# Mutating a minibinder against PTS galactitol transporter subunit IIB

The target was PTS galactitol transporter subunit IIB, from the Terrabacteria group.

Target sequence: MKKILVACGSGIATSTAVNNKIKNILDSNGYKGEYEINQIKVTEAPRLSPKYDFLISTTQEPAGLECEYVSAVPFLTGVNIQKATDEILELMKK

Starting minibinder: SESELEERRRREALEEIEEMIDEIEEKLDELAERAGSEELREEIEEFKDFLRVTKKYIKENLVVDQAPEAKRNIKELYETFVRELREREREQ

Modelled complex:
């Protein structure tokens, strides 16, 4: 069971798009039921990160983070989406 | 050489995307001046923050063949954001 933080700005379009894309990637790769997503504000991430496996965020990597970080920008723009997908899947295997 | 041509194409694509993002940011500034609540202004500012991060990410990571898709996706996110914002203003 992997514990994932997702941080997006308050824009509903970016939050919905990222969350749906991540769920689709994980479920399509055999991880359905093997993860939990906690959607947070990025300012909470350093405090919560010790209890989580990685953060996926539309923001720059926050200072003081104690888990792995993945940019969510690829999933919104289409830029480097396969590289970002592979990065997430590698983190799922750890 | 082919490497130099590809780098020029990449720079041109970056300039186009950055210009589009700058134009969107100007429109968002105008929208923020007319926003009817502080909540809406905060949402606009967070979308601008997303655009700033996106501009940096694309500058560092763009593969030129993905530029048309990136432009389309960013424009669609902006249009959806504005549409939802305006619907909320009418309902308030």
């Amino acid at each position: 069971m992997k514990k994932i933080l997702v941080a997006c700005g308050s824009g509903i379009a970016t939050s919905t798009a990222v969350n749906n894309k991540i769920k689709n990637i994980l479920d399509s790769n055999g991880y359905k039921g093997e993860y939990e997503i906690n959607q947070i504000k990025v300012t909470e991430a350093p405090r919560l990160s010790p209890k989580y496996d990685f953060l996926i965020s539309t923001t720059q990597e926050p200072a003081g983070l104690e888990c792995e970080y993945v940019s969510a920008v690829p999933f919104l723009t289409g830029v480097n989406i396969q590289k970002a997908t592979d990065e997430i899947l590698e983190l799922m295997k750890k | 050489s082919e490497s130099e041509l590809e780098e020029r194409r990449r720079r041109e694509a970056l300039e186009e995307i950055e210009e589009m993002i700058d134009e969107i940011e100007e429109k968002l500034d105008e929208l923020a001046e007319r926003a009817g609540s502080e909540e809406l202004r905060e949402e606009i500012e967070e979308f601008k923050d997303f655009l700033r991060v996106t501009k940096k990410y694309i500058k560092e990571n763009l593969v030129v063949d993905q530029a048309p898709e990136a432009k389309r996706n960013i424009k669609e996110l902006y249009e959806t954001f504005v549409r939802e914002l305006r619907e909320r203003e009418r309902e308030q």

All structures and effects on binding described here were predicted by computation, and none was measured.

## Step 1: Positions 46, 69 and 70

Mutating the binder from E to L at position 46, E to D at position 69 and A to Q at position 70 sharply reduced predicted binding. In the starting design, E46 on helix 2 had grazed the target's G9–G11 loop, while E69 and A70 on helix 3 lay at the edge of target residues T77–V79. The variant could not be placed reliably on the target, so the cause stayed unclear. The starting design remained the current lead.

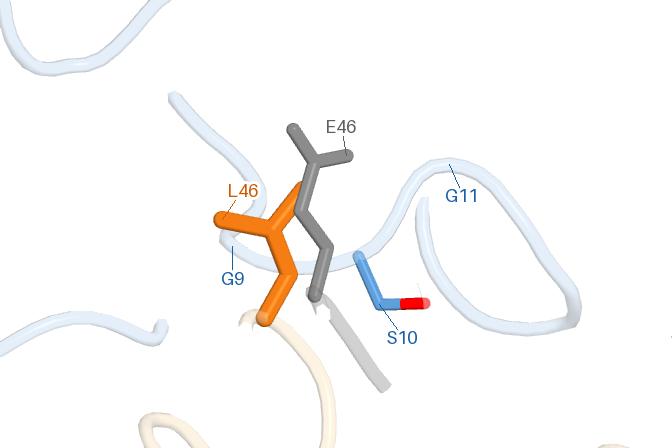
E to L at position 46 beside target G9, S10 and G11, with the old side chain gray, the new one orange and target residues blue. The close-ups each come from a single predicted structure, whose polar contacts are dashed; a bond that most other predictions lack is treated as absent in the text.

## Step 2: Positions 43 and 73

E to L at position 43, together with N to H at position 73, was predicted to be neutral. Like the asparagine, binder H73 rested against target T77 and hydrogen-bonded to its backbone, suggesting that either polar side chain could serve. L43 only brushed target G11, and binder E84 gained a hydrogen bond to the backbone of target A13. Neither mutation was kept.

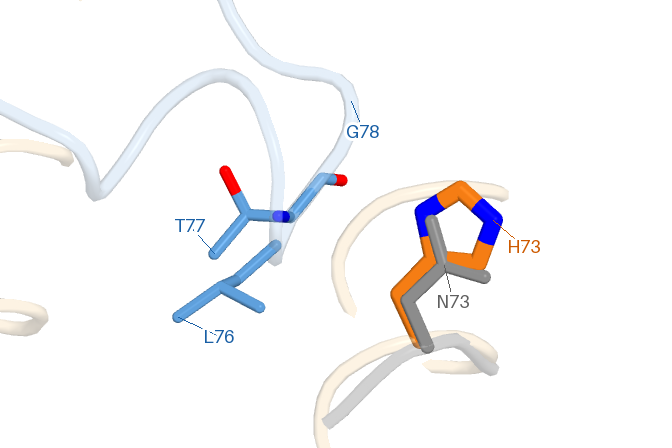
N to H at position 73, with target L76, T77 and G78.

## Step 3: Position 50

F to L at position 50 gave a poorer predicted binder and was dropped. Both side chains lay against target T58 and L76 from helix 2, so the contacts did not explain the decline. Leucine may have filled the space less well in this background.

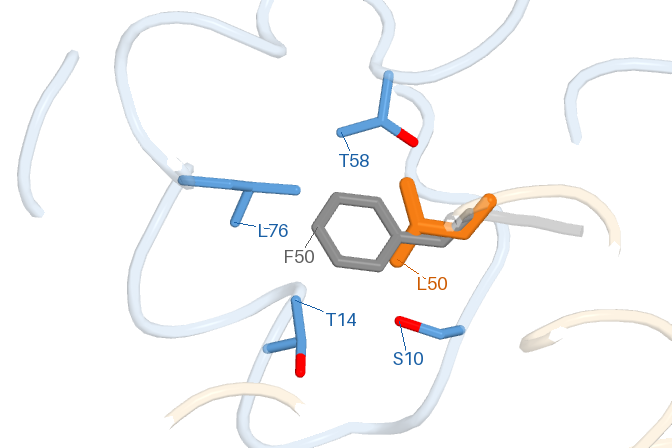
F to L at position 50, with target S10, T14, T58 and L76.

## Step 4: Positions 50, 58 and 81

Three mutations, F to T at position 50, I to Y at position 58 and F to S at position 81, were predicted to be strongly deleterious. No credible binding arrangement emerged, and the set was discarded. Small, polar threonine may have been a poor substitute for the ring against target T58 and L76. However, binder I58 had skimmed target T77 and V79, and F81, though without a lasting target contact, could have supported the fold.

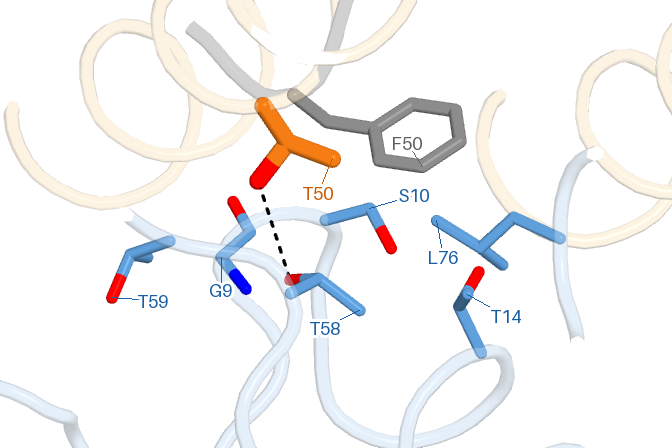
F to T at position 50, with target G9, S10, T14, T58, T59 and L76.

## Step 5: Positions 62 and 63

Predicted affinity decreased with L to Q at position 62 and V to E at position 63, both in the loop after helix 2. Binder Q62 lost the leucine's light touch on target V79, while E63 stayed marginally in contact with target N80. Binder F50 also came away from target T58. Making the loop more polar may have shifted the adjoining helix, and the current lead was retained.

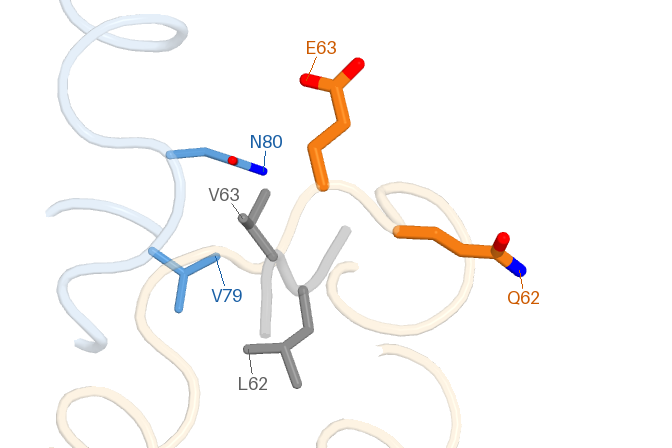
V to E at position 63 and L to Q at position 62, with target V79 and N80.

## Step 6: Position 43

With E to Q at position 43, predicted binding improved, and this variant became the current lead. Neither side chain made a persistent target contact, although binder V53, farther along helix 2, now reached target Q60. Removing the negative charge may have let the helix settle differently, but no direct contact accounted for the gain.

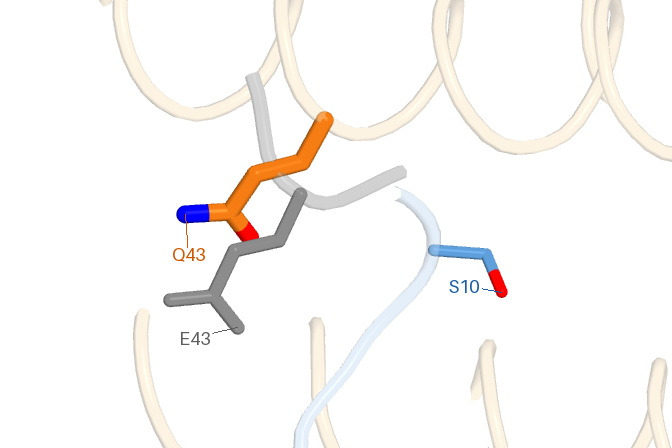
E to Q at position 43, with target S10.

## Step 7: Positions 50 and 81

Combining F to L at position 50 with F to E at position 81 was predicted to stabilize the complex, and both were carried forward. Binder F81 had only grazed target S10. E81 instead sat against target G11 and hydrogen-bonded to the backbone of G11, A13 and T14. Here a target loop runs into the start of a helix, where exposed backbone NH groups typically suit a carboxylate.

Binder L50 kept target L76 and exchanged S10 and T58 for T14. Elsewhere, binder E46 gained a hydrogen bond to target S10 and I58 closed onto target T77 and V79, while F47, V53 and T54 lost contacts. Since L50 alone had been unfavorable in step 3, E81 was the likelier source of the gain.

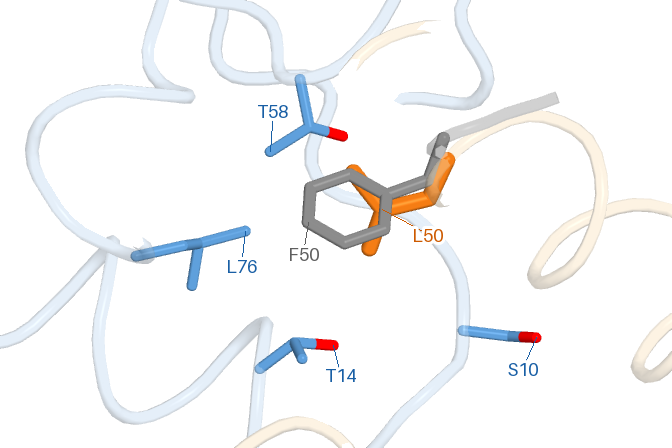
F to L at position 50, with target S10, T14, T58 and L76.

## Step 8: Positions 57 and 81

Y to F at position 57, paired with E back to F at position 81, made a much poorer predicted binder and was rejected. Binder F57 preserved the tyrosine's contacts with target V73, P74 and V79. F81, however, lost the backbone hydrogen bonds and found nothing lasting in their place. The bond from binder E46 to target S10 also disappeared. Losing the carboxylate at 81 was the more plausible cause.

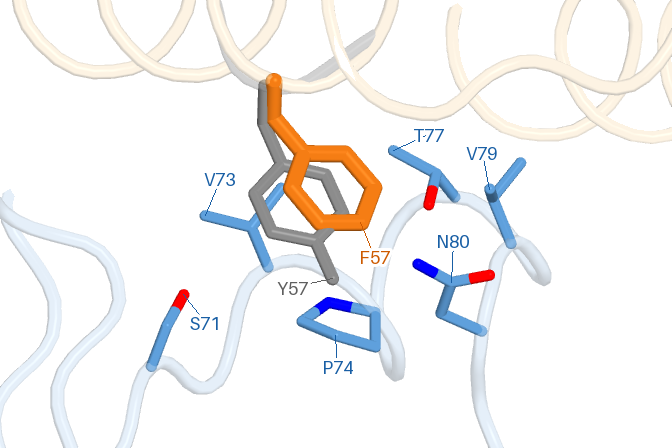
Y to F at position 57, with target S71, V73, P74, T77, V79 and N80.

## Step 9: Position 84

A single mutation on helix 3, E to K at position 84, greatly decreased predicted affinity and was not kept. The glutamate had lightly touched target I12 and A13, and the lysine touched only A13. Binder E46 lost its bond to target S10 and T80 left target A13, although F47 and L50 gained contacts. Lysine may have disturbed the fit around the nearby E81, but these modest changes did not fully explain so large a drop.

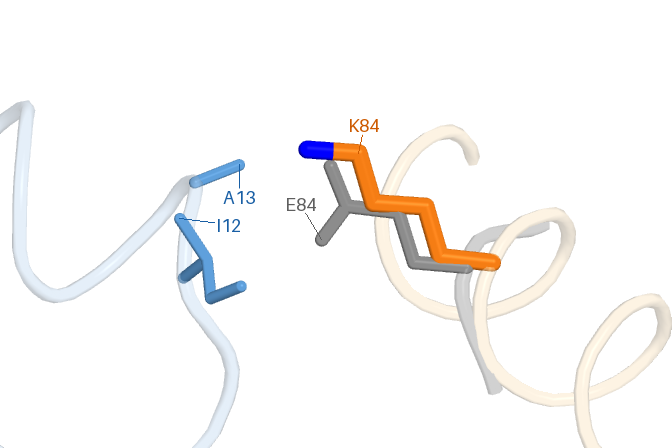
E to K at position 84, with target I12 and A13.

## Step 10: Positions 47, 53 and 70

F to A at position 47, V to D at position 53 and A to I at position 70 were together predicted to destabilize the complex severely. Binder A47 brushed target G9 instead of T14, D53 stayed against target T59, and I70 pressed on target V79. Despite new contacts elsewhere, binder I58 lost target V79, T80 lost target A13, and E81 lost its bond to the A13 backbone. Partly burying an aspartate could have been costly, as could removing the ring at 47. All three were discarded.

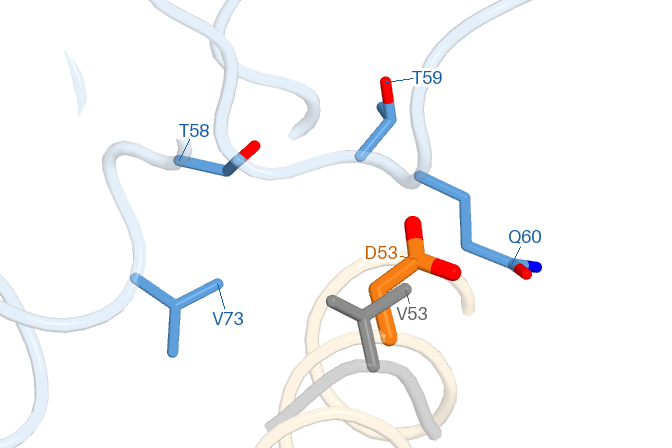
V to D at position 53, with target T58, T59, Q60 and V73.

## Step 11: Positions 66 and 70

Predicted binding was reduced by Q to E at position 66 with A to Y at position 70, so the current lead stood. Binder E66 gave up the glutamine's contact with target V79 and merely skimmed G78. Y70 covered target G78 and V79, while binder I58 lost T77 and V79, suggesting that the ring had crowded it out. A new salt bridge from binder E46 to target K41 did not compensate.

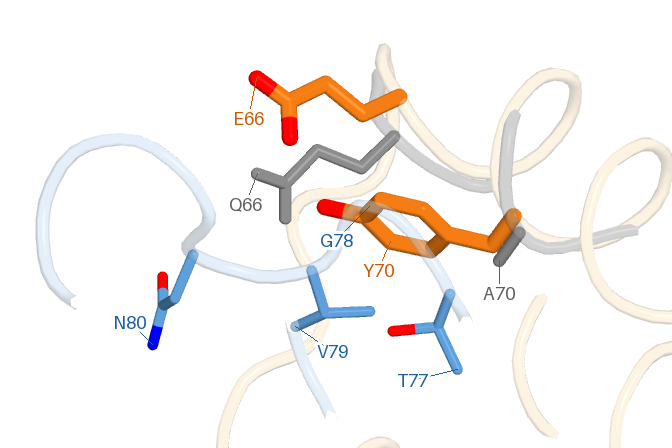
A to Y at position 70 and Q to E at position 66, with target T77, G78, V79 and N80.

## Step 12: Positions 61 and 70

N to I at position 61 and A to Q at position 70 proved highly deleterious in the prediction and were dropped. No dependable pose was found. Isoleucine could not have replaced the hydrogen bond from binder N61 to target N80. Every variant with a larger residue at 70 had also fared poorly, hinting at limited room near target T77 and V79, though each carried other mutations.

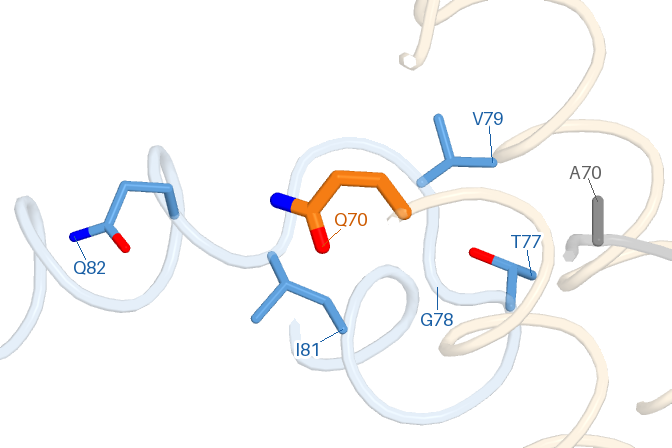
A to Q at position 70, with the variant laid onto the earlier design's pose beside target T77, G78, V79, I81 and Q82.

## Step 13: Position 53

V to A at position 53 left predicted binding essentially unchanged and was not adopted. Alanine still met target T59, and binder E46, L50 and K56 gained contacts with target K41, T58 and Q60, respectively. Valine's extra bulk appeared dispensable.

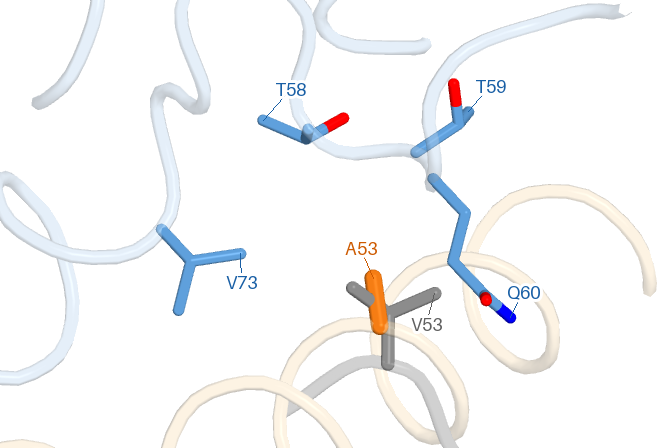
V to A at position 53, with target T58, T59, Q60 and V73.

## Step 14: Positions 81 and 84

The pair E to D at position 81 and E to R at position 84 was predicted to be neutral. The shorter D81 still engaged the target backbone, now at I12, A13 and T14, and also bonded to the T14 side chain. Binder R84 lay against target I12, while I58 lost target V79 and L77 lost target L76. Either acid seemed workable at 81, and positive charge at 84 was tolerable in this combination. The current lead stayed.

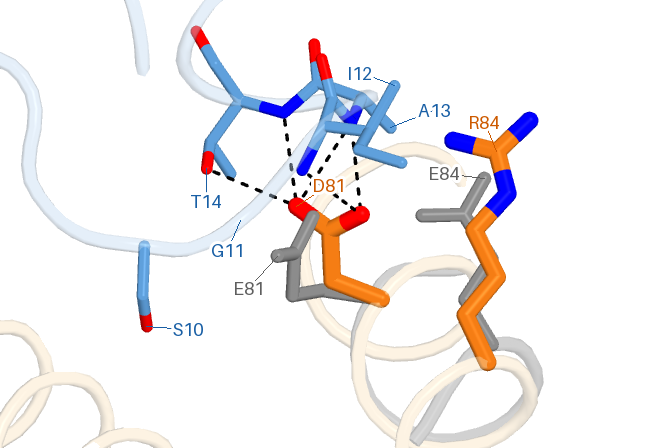
E to D at position 81 and E to R at position 84, with target S10, G11, I12, A13 and T14.

## Step 15: Positions 57 and 69

Predicted affinity increased with Y to F at position 57 and E to T at position 69, giving a new current lead. Binder F57 kept target V73, P74 and V79 and added T77, a largely nonpolar patch that apparently did not need the hydroxyl. T69 rested on target G78 as the glutamate had. Binder N73 gained a bond to the backbone of target L76, while V53 lost target T59 and I58 lost target V79. The credit could not be divided, but the result supported blaming F81 in step 8.

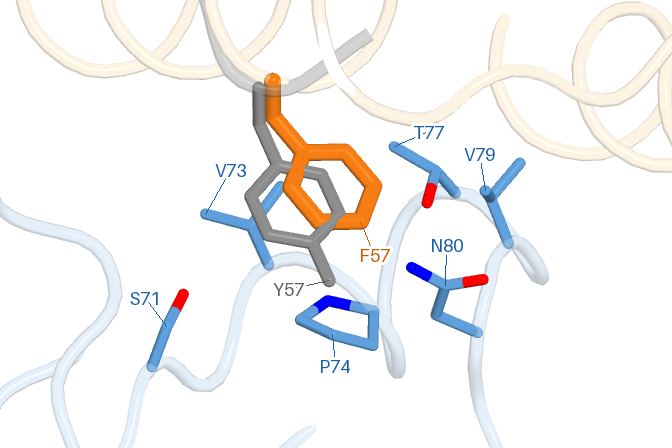
Y to F at position 57, with target S71, V73, P74, T77, V79 and N80.

## Step 16: Positions 53, 71 and 84

V to L at position 53, K to I at position 71 and E to L at position 84 yielded a better predicted binder, which became the current lead. Valine had only skirted the target, whereas the longer L53 settled against target T59 and V73. L84 traded a hydrogen bond to the backbone of target A13 for nonpolar contact with I12. Position 71 stayed off the interface.

Binder Y78 gained target T14 and E81 gained contact with target A13, while the bonds from binder N73 to target L76 and from E81 to target G11 were lost. Better hydrophobic coverage may have outweighed those losses, though no mutation was tested alone.

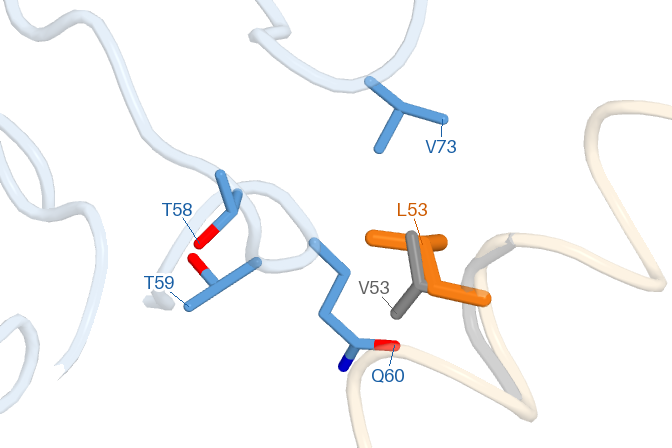
V to L at position 53, with target T58, T59, Q60 and V73.

## Step 17: Positions 58 and 74

Predicted binding fell steeply after I to R at position 58 and I to H at position 74, and both were rejected. Binder I58 had rested on target T77, with I74 just reaching it. The variant had no trustworthy pose. Polar replacements may have disrupted both this contact and the packing between the binder's helices.

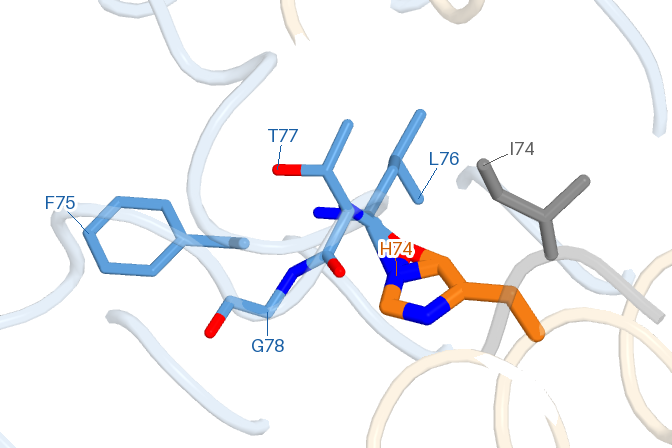
I to H at position 74, with target F75, L76, T77 and G78.

## Step 18: Position 84

L to V at position 84 was predicted to be neutral, and leucine was retained. The shorter valine only grazed target I12, suggesting that close contact there was not essential.

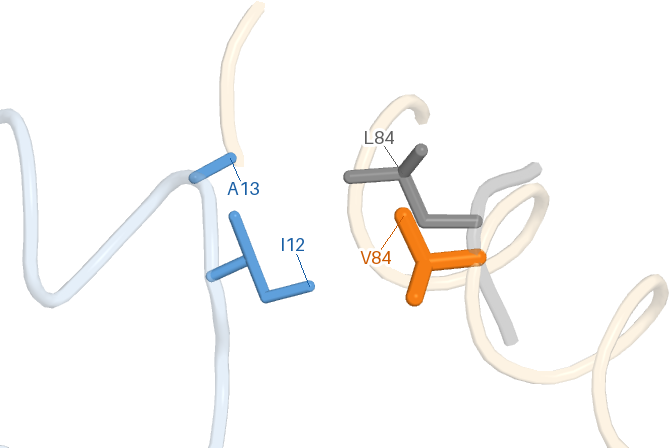
L to V at position 84, with target I12 and A13.

## The final design and what the target favors

The best design came from step 16. It carried Q43, L50, L53, F57, T69, I71, E81 and L84, had a confidently modelled interface, and was a far better predicted binder than the start.

Final sequence: SESELEERRRREALEEIEEMIDEIEEKLDELAERAGSEELREQIEEFKDLLRLTKKFIKENLVVDQAPTAIRNIKELYETEVRLLREREREQ

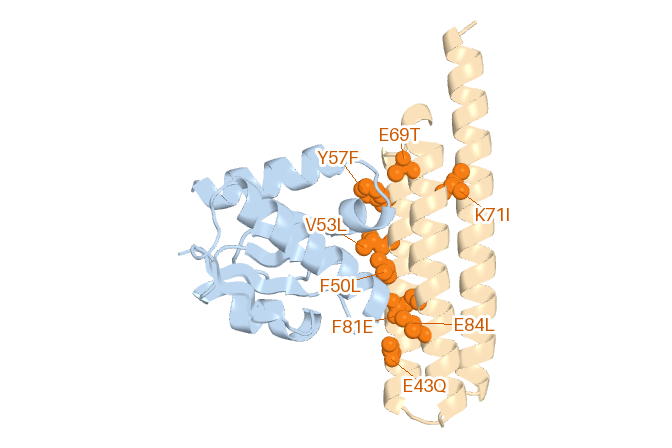
The whole final complex, with the target pale blue, the binder pale orange and side chains that differ from the start as orange spheres.

The predictions favored an acidic side chain at binder position 81, hydrogen-bonded to the target backbone at I12–T14. Glutamate served, as did aspartate alongside R84. Next to it, binder E46 bonded to target S10, and glutamine was preferred over glutamate at 43.

The favored design also covered the target's V73–V79 stretch with hydrophobic side chains: L50, L77 and Y78 on target L76, L53 on T59 and V73, F57 across V73, P74, T77 and V79, and I58 on T77. Leucine at 50 was favorable only in the company of E81. Polar binder residues lined this patch, with N61 bonded to target N80, N73 bonded to the T77 backbone, Q66 against V79 and T69 against G78. At 84, leucine or valine suited the spot beside target I12.

The predictions argued against lysine at 84, a return to phenylalanine at 81, and polar residues at 62 and 63. Larger residues at 70, aspartate at 53, and replacements for I58, N61 or I74 also looked unfavorable, although those appeared only in combinations, so their individual costs remained uncertain.